Shaping a minibinder against ATG12

The starting design was a helical minibinder of 83 residues, resting with its first and third helices against ubiquitin-like protein ATG12 from Heterotrichida. All structures and binding outcomes here came from computation, and no experiment backed them.

Target sequence: MEEEPLTTPAAESPIKSPGIDRDDKITVHVKPVGNAPILKKSKFKVSGLEQFNTIITFLRNQIKAKDIFLYINSSFSPPPDAIIGDLFSCFKVGGELIVNYAIVEAWG

Starting binder: MSEEALEAIAEFREFMREFNREFRAFRAADKLSREMIRRAVRFLEKAEEYREKLRESSGDEELAELFAKLLKYFYLTFARRLR

This is the structural model for those sequences.
Amino acid sequence: MEEEPLTTPAAESPIKSPGIDRDDKITVHVKPVGNAPILKKSKFKVSGLEQFNTIITFLRNQIKAKDIFLYINSSFSPPPDAIIGDLFSCFKVGGELIVNYAIVEAWG
Amino acid sequence: MSEEALEAIAEFREFMREFNREFRAFRAADKLSREMIRRAVRFLEKAEEYREKLRESSGDEELAELFAKLLKYFYLTFARRLR
């Protein structure tokens, strides 16, 4: 009836598009600060080759606030063109990049 | 809240404002001038002094670790600019 194959097909080949992404999926854990709305899904995977603006744009669309302010460790405000992989390598906590979001500017 | 606690909060807020401003100015610079490098070094020295002050007076290991991560990221940005 059901039988285990001698070779299980890999879910997919190691490389589908050369030069796009080698090992850069990073879990981003977004956390609200103050009165910012709580999202139904608070963890997302994103390529470490992407810019921080990808996270900014995503959150702005989800929250539908006029202004949104993002921080790492509740204090550092990355510029939009910061590379997510670089932020991850420096600020990761428990294998994740934790990003705080607020609807009121906290730092300057 | 005590006057000491309010003062510490205000000092930290001012430091983080300055950090964000200095980091952004450095990233926005078209080239790494001697003035920008000297300015960044002076700020990093100030940040290290502040980290040591907090560690000595309060024993705040989390804040000291945050400063180490910020310094690491600042230096990584230097490496990116050198290419």

On the binder's third helix, Tyr73 lay against target Phe76, Asp86, Leu87, Cys90 and Phe91, flanked by Leu70 and Leu76. Its first helix reached the target's loops at Pro79, Asp81 and Trp107. Each variant carried replacements in the binder and was compared with the best design so far, the template.

The first variant combined p.Phe19Ile, p.Phe23Leu and p.Tyr73Asp, and computed binding fell sharply. Binder Phe19 had grazed target Phe76, and Phe23 had rested on target Pro79. No reliable pose emerged. Exchanging the broad ring at 73 for a short acid, in a greasy patch beside target Asp86, was a plausible cause, though not an isolated one.

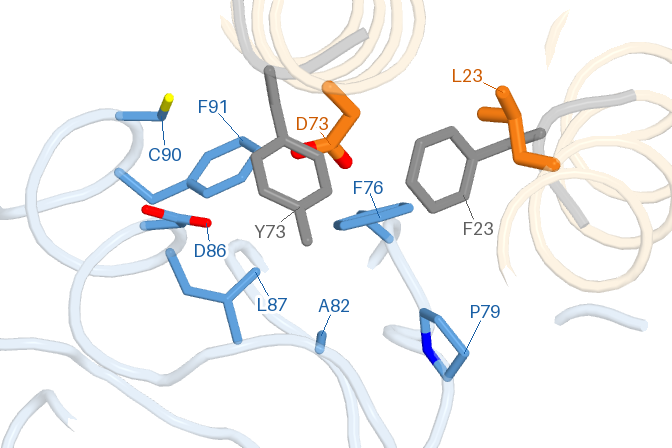
The replacements p.Tyr73Asp and p.Phe23Leu on the template's pose near target Phe76, Pro79 and Asp86, with old side chains gray, new ones orange and target residues blue. The close-ups each come from a single predicted structure, whose polar contacts are dashed; the text goes by what most predictions agree on, which may be fewer bonds.

With p.Arg13Tyr and p.Tyr73Met, the modelled interaction became much weaker. Binder Arg13 had leaned on target Trp107, and the variant could not be placed with confidence. Methionine kept position 73 hydrophobic, but perhaps could not cover the patch as a flat ring did.

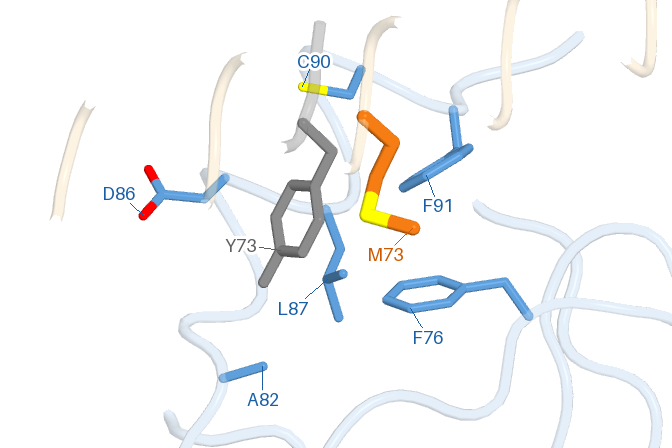
The replacement p.Tyr73Met on the template's pose, with target Phe76, Leu87 and Phe91.

Pairing p.Leu70Lys with p.Tyr73Arg gave a far poorer predicted binder. Both original side chains had covered target Phe76 and Phe91. Burying charges against those rings would probably be costly, and no convincing pose was found.

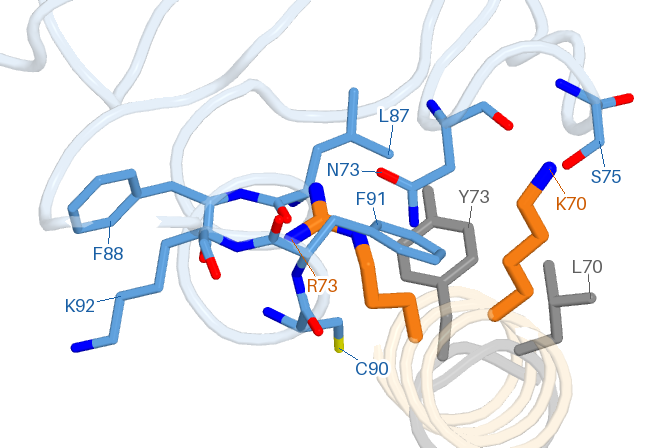
The replacements p.Tyr73Arg and p.Leu70Lys on the template's pose, with target Leu87, Cys90 and Phe91.

A variant with p.Phe19His and p.Lys72Arg was much less likely to bind, by the model. Binder Lys72 had touched target Cys90 and hydrogen-bonded to the backbone of target Ser89. Arginine kept the charge and Phe19 had made little contact, so the old contacts did not readily explain losing a dependable pose.

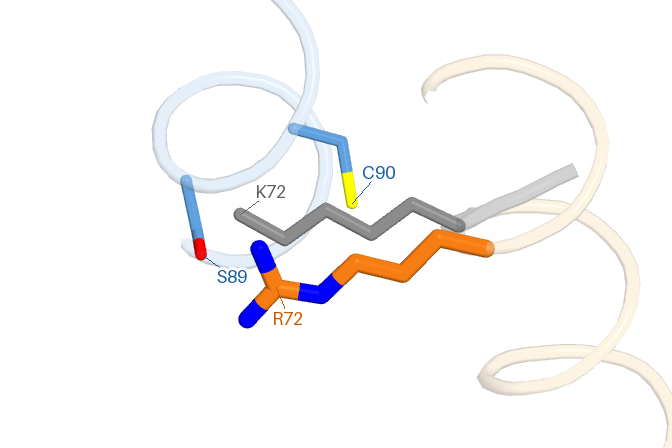
The replacement p.Lys72Arg beside target Ser89 and Cys90.

Next came p.Phe23Asn and p.Leu76Lys, and computed binding went down. Nonpolar side chains that had rested on target Pro79 and Asp86, respectively, both became polar. Lysine might have paired with that aspartate, but the pose was too uncertain to tell.

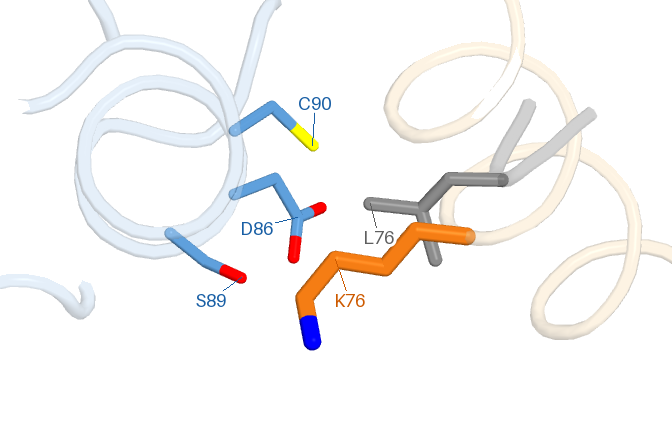
The replacement p.Leu76Lys near target Asp86, Ser89 and Cys90.

Together, p.Met16Glu, p.Asn20Ala and p.Tyr73Trp were predicted to bind more weakly, again without a trustworthy pose. Binder Met16 and Asn20 had only brushed the loop around target Phe76. Tryptophan may have been too bulky for the tyrosine's place, or the new acid unwelcome beside the target's ring.

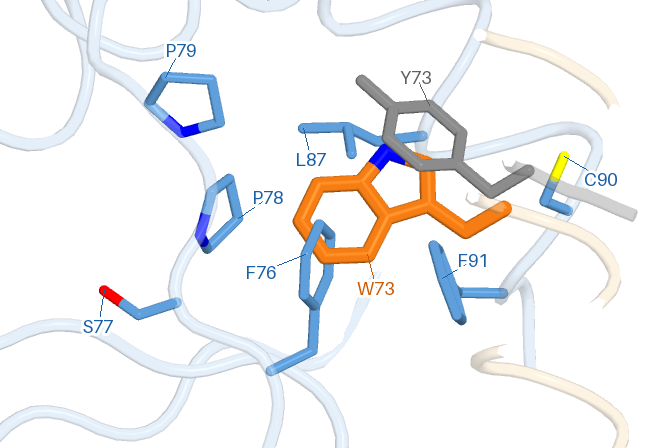
The replacement p.Tyr73Trp on the template's pose, with target Phe76, Leu87 and Phe91.

With p.Arg13Ala, p.Leu66His and p.Leu70Asp, computed binding dropped steeply. The original residues had met target Trp107, Asn73 and the Phe76 and Phe91 pair, respectively. The variant had no settled position, perhaps because it shed packing surface and aimed an acid at aromatic rings.

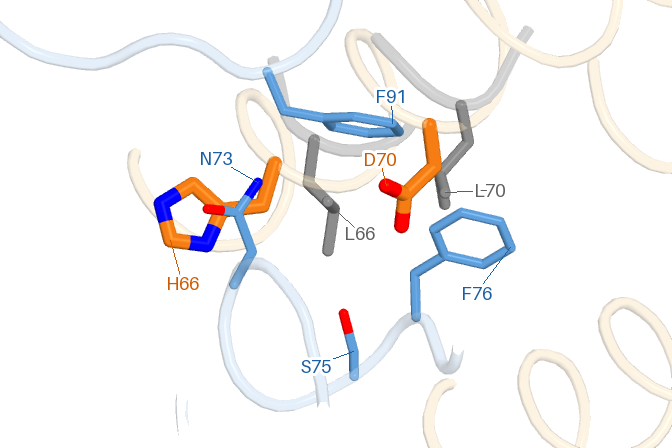
The replacements p.Leu66His and p.Leu70Asp on the template's pose, with target Asn73, Phe76 and Phe91.

The combination of p.Phe12Leu and p.Arg27Gly made a poorer predicted binder, whose placement was uncertain. Binder Phe12 had touched target Trp107, while Arg27 had lain on target Pro79 and formed a salt bridge with target Asp81. Glycine could offer no side chain there and may also have loosened the helix.

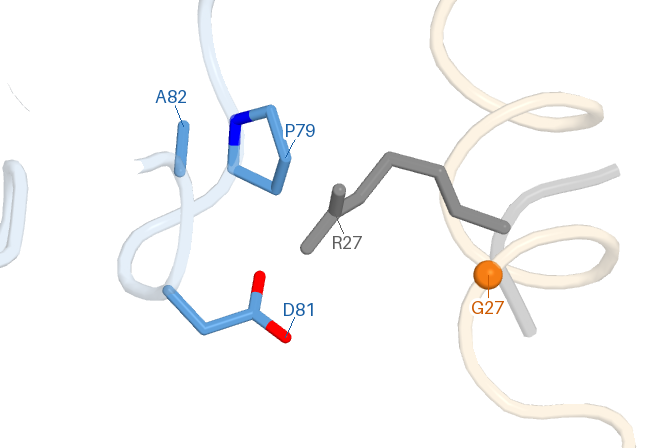
The replacement p.Arg27Gly on the template's pose, with target Pro79, Asp81 and Ala82.

After p.Met16Tyr and p.Arg80His, the modelled interaction was weaker, with no clear pose. Binder Arg80 had formed a salt bridge with target Asp86, which a shorter, mostly neutral histidine would hardly preserve. Tyrosine at 16 might also have crowded target Ser75 and Phe76.

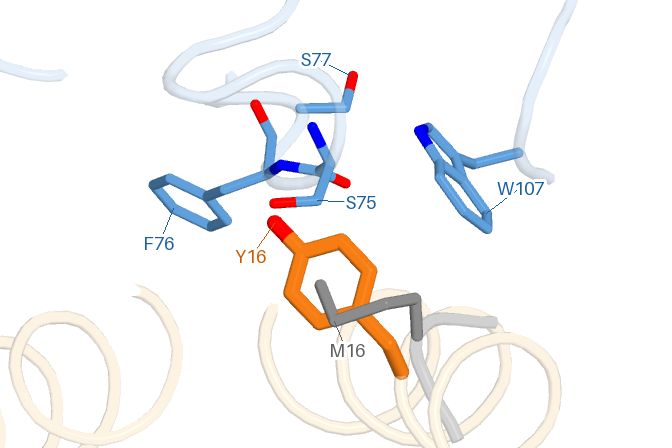
The replacement p.Met16Tyr on the template's pose, with target Ser75, Phe76 and Trp107.

On its own, p.Phe12Tyr left computed binding about level. The ring stayed on target Trp107 and gained a hydrogen bond to target Ser75, which perhaps only repaid the cost of taking the hydroxyl out of water. The starting design remained the template.

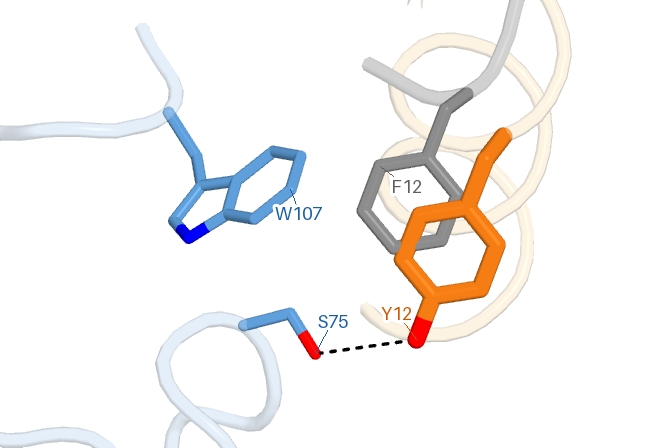
The replacement p.Phe12Tyr with target Ser75 and Trp107.

The single replacement p.Leu66Phe made the modelled interaction stronger. Leucine had reached only target Asn73, whereas phenylalanine also met target Ile72 and Phe91. The extended hydrophobic contact apparently outweighed binder Phe12 losing touch with target Trp107. This became the template.

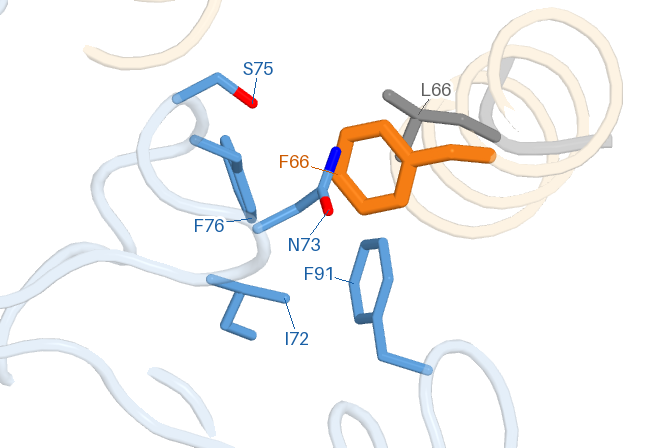
The replacement p.Leu66Phe, with the old binder laid onto the new pose, near target Ile72, Asn73 and Phe91.

Adding p.Asn20Glu and p.Val41Glu raised computed binding, and both were kept. In the template, binder Asn20 had hydrogen-bonded to the backbone of target Ser75 and Ser77, and glutamate retained only the Ser77 bond. Position 41, on the second helix, made no lasting target contact either way. The contacts did not explain the gain.

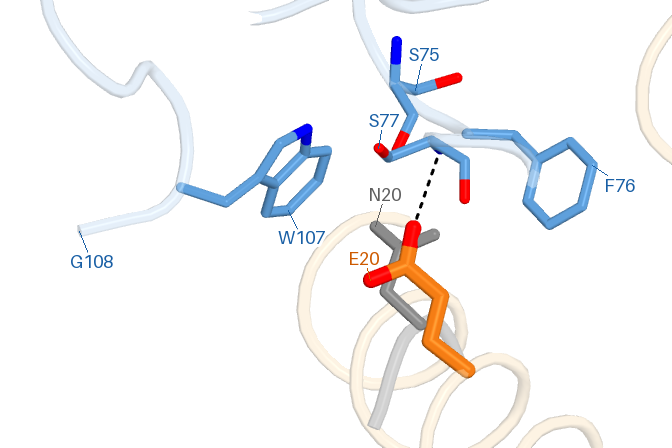
The replacement p.Asn20Glu beside target Ser75, Phe76 and Ser77.

The variant carrying p.Phe19Tyr, p.Arg27Met and p.Thr77Gln was predicted to bind more tightly and became the template. Binder Tyr19 packed on target Phe76, as the template's phenylalanine had, while Met27 gave up the arginine's contacts with target Pro79 and Asp81. Binder Gln77, longer than threonine, reached target Asp86 with a hydrogen bond, and binder Arg24 gained one to the backbone of target Ser77. These bonds may have offset the lost salt bridge, though no single replacement could be credited.

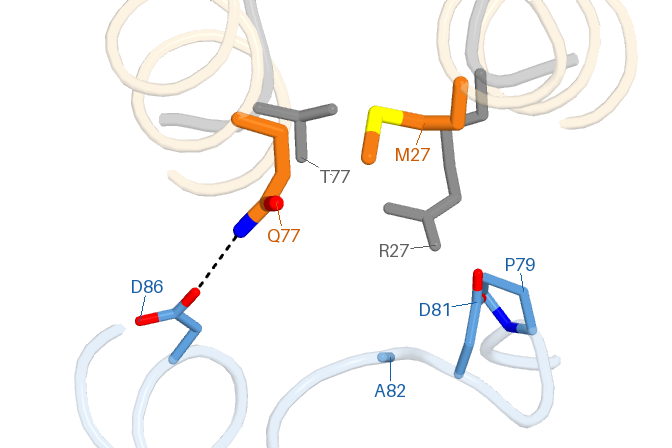
The replacements p.Arg27Met and p.Thr77Gln with target Pro79, Asp81 and Asp86.

With p.Glu20Tyr alone, the design was less likely to bind, by the model. Tyrosine kept the backbone bond to target Ser77, added one to target Ser75 and packed on target Phe76 and Ser77. However, binder Arg24 lost its bond to that loop, so the ring may have gained its contacts at a neighbor's expense.

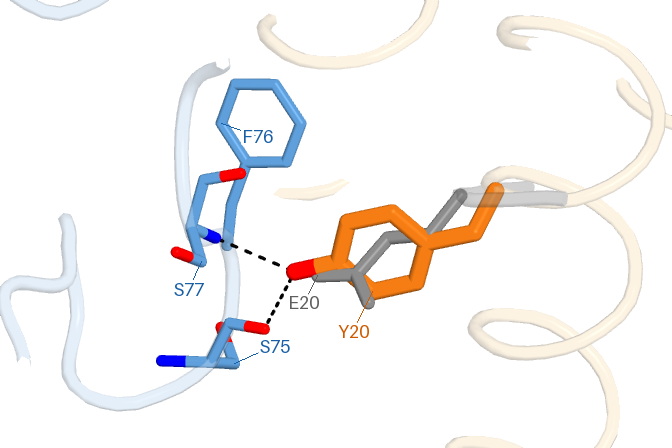
The replacement p.Glu20Tyr against target Ser75, Phe76 and Ser77.

Combining p.Phe66Gln and p.Lys72Ile lowered computed binding. The pose shifted, and residue 66 traded its packing on target Ile72, Asn73 and Phe91 for a backbone hydrogen bond to target Asn73. Binder Ile72 only skimmed target Cys90 and lacked the lysine's bond to target Ser89. Either loss could have mattered.

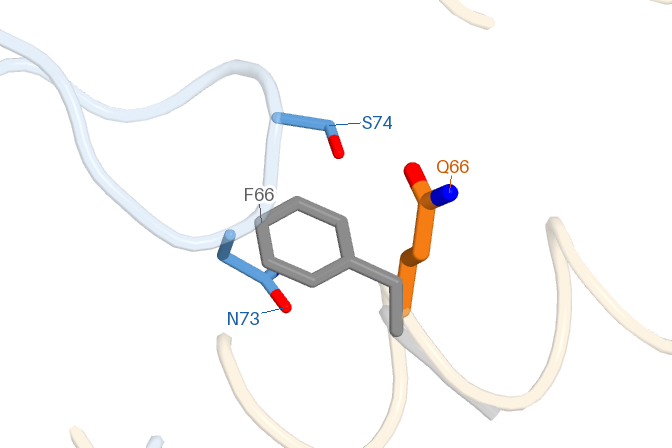
The replacement p.Phe66Gln, with the old binder laid onto the new pose, near target Asn73 and Ser74.

The pair p.Phe66Tyr and p.Leu76Met was a poorer predicted binder. Binder Tyr66 hydrogen-bonded to target Ser75 and the backbone of target Ile72 and Phe76, but no longer packed on that isoleucine. Binder Met76 kept target Asp86 and added target Cys90, while binder Arg24 lost its backbone bond. The new polar contacts perhaps failed to pay for burying a hydroxyl.

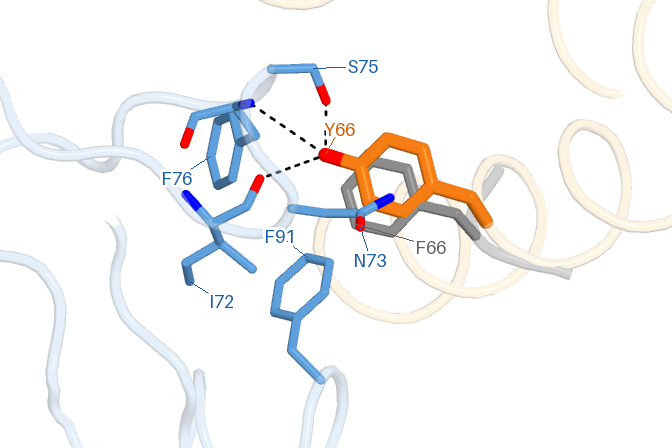
The replacement p.Phe66Tyr among target Ile72, Ser75, Phe76 and Phe91.

With p.Phe23Leu and p.Phe78Val, computed binding went up, and both were carried forward. Binder Leu23 held target Pro79 and also reached target Phe76, while position 78 stayed off the interface. Binder Phe12 and Glu20 gained packing on target Ser75 and Ser77, respectively, although binder Arg80 came near the like-charged target Arg22. Smaller side chains may have let the first helix settle closer. The result also suggested that Leu23 had not been the first variant's main problem.

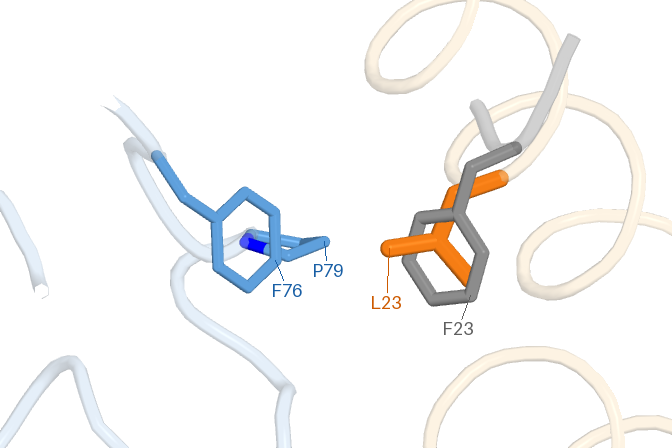
The replacement p.Phe23Leu with target Phe76 and Pro79.

Introducing p.Phe26Val and p.Glu35Ala strengthened the modelled interaction, and both were kept. Neither position touched the target steadily before or after, but binder Met27 now packed on target Asp81. Any effect was presumably indirect, through the binder's own packing.

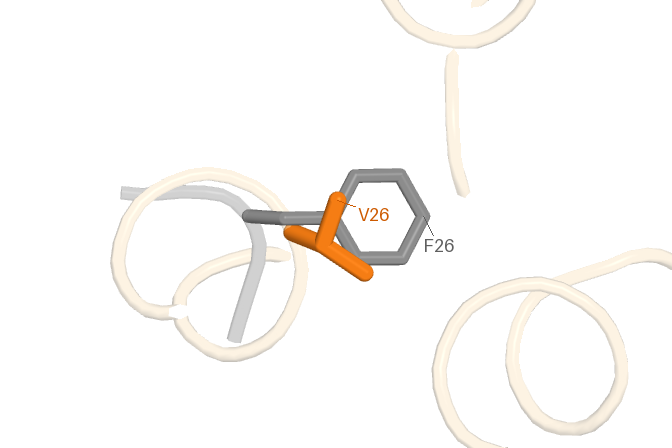
The replacement p.Phe26Val, with no target residue close enough to be drawn.

That variant was the best overall, a far better predicted binder than the start, with a confidently modelled interface.

Final binder: MSEEALEAIAEFREFMREYERELRAVMAADKLSRAMIRRAERFLEKAEEYREKLRESSGDEELAEFFAKLLKYFYLQVARRLR

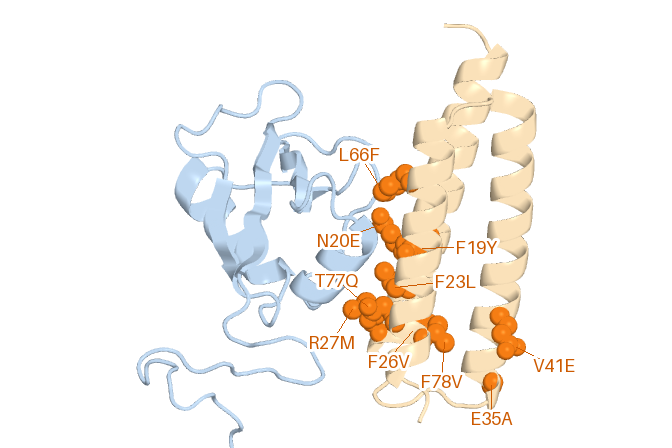
The whole final complex, with the target pale blue, the binder pale orange and side chains that differ from the start as orange spheres.

Overall, the predictions favored hydrophobic cover for target Phe76 and Phe91, supplied by binder Tyr73, Leu70 and Phe66. Phenylalanine at 66 was the only gain traced to a single replacement. Every variant altering 70 or 73 fared worse, though each carried other changes. On the first helix, the predictions favored Met16, Tyr19 and Leu23 around target Phe76, Met27 by target Pro79, and Phe12 and Arg13 on target Trp107. At the rim they favored polar partners, with binder Gln77 and Arg80 meeting target Asp86 and Glu20 bonding to the backbone of target Ser77, while binder Lys72 and Leu76 lay along the target's helix.

The predictions argued against charges in the aromatic center, polar side chains at 66 and tyrosine at 20. The salt bridge to target Asp81 appeared dispensable, and extra hydrogen bonds alone did not assure tighter predicted binding.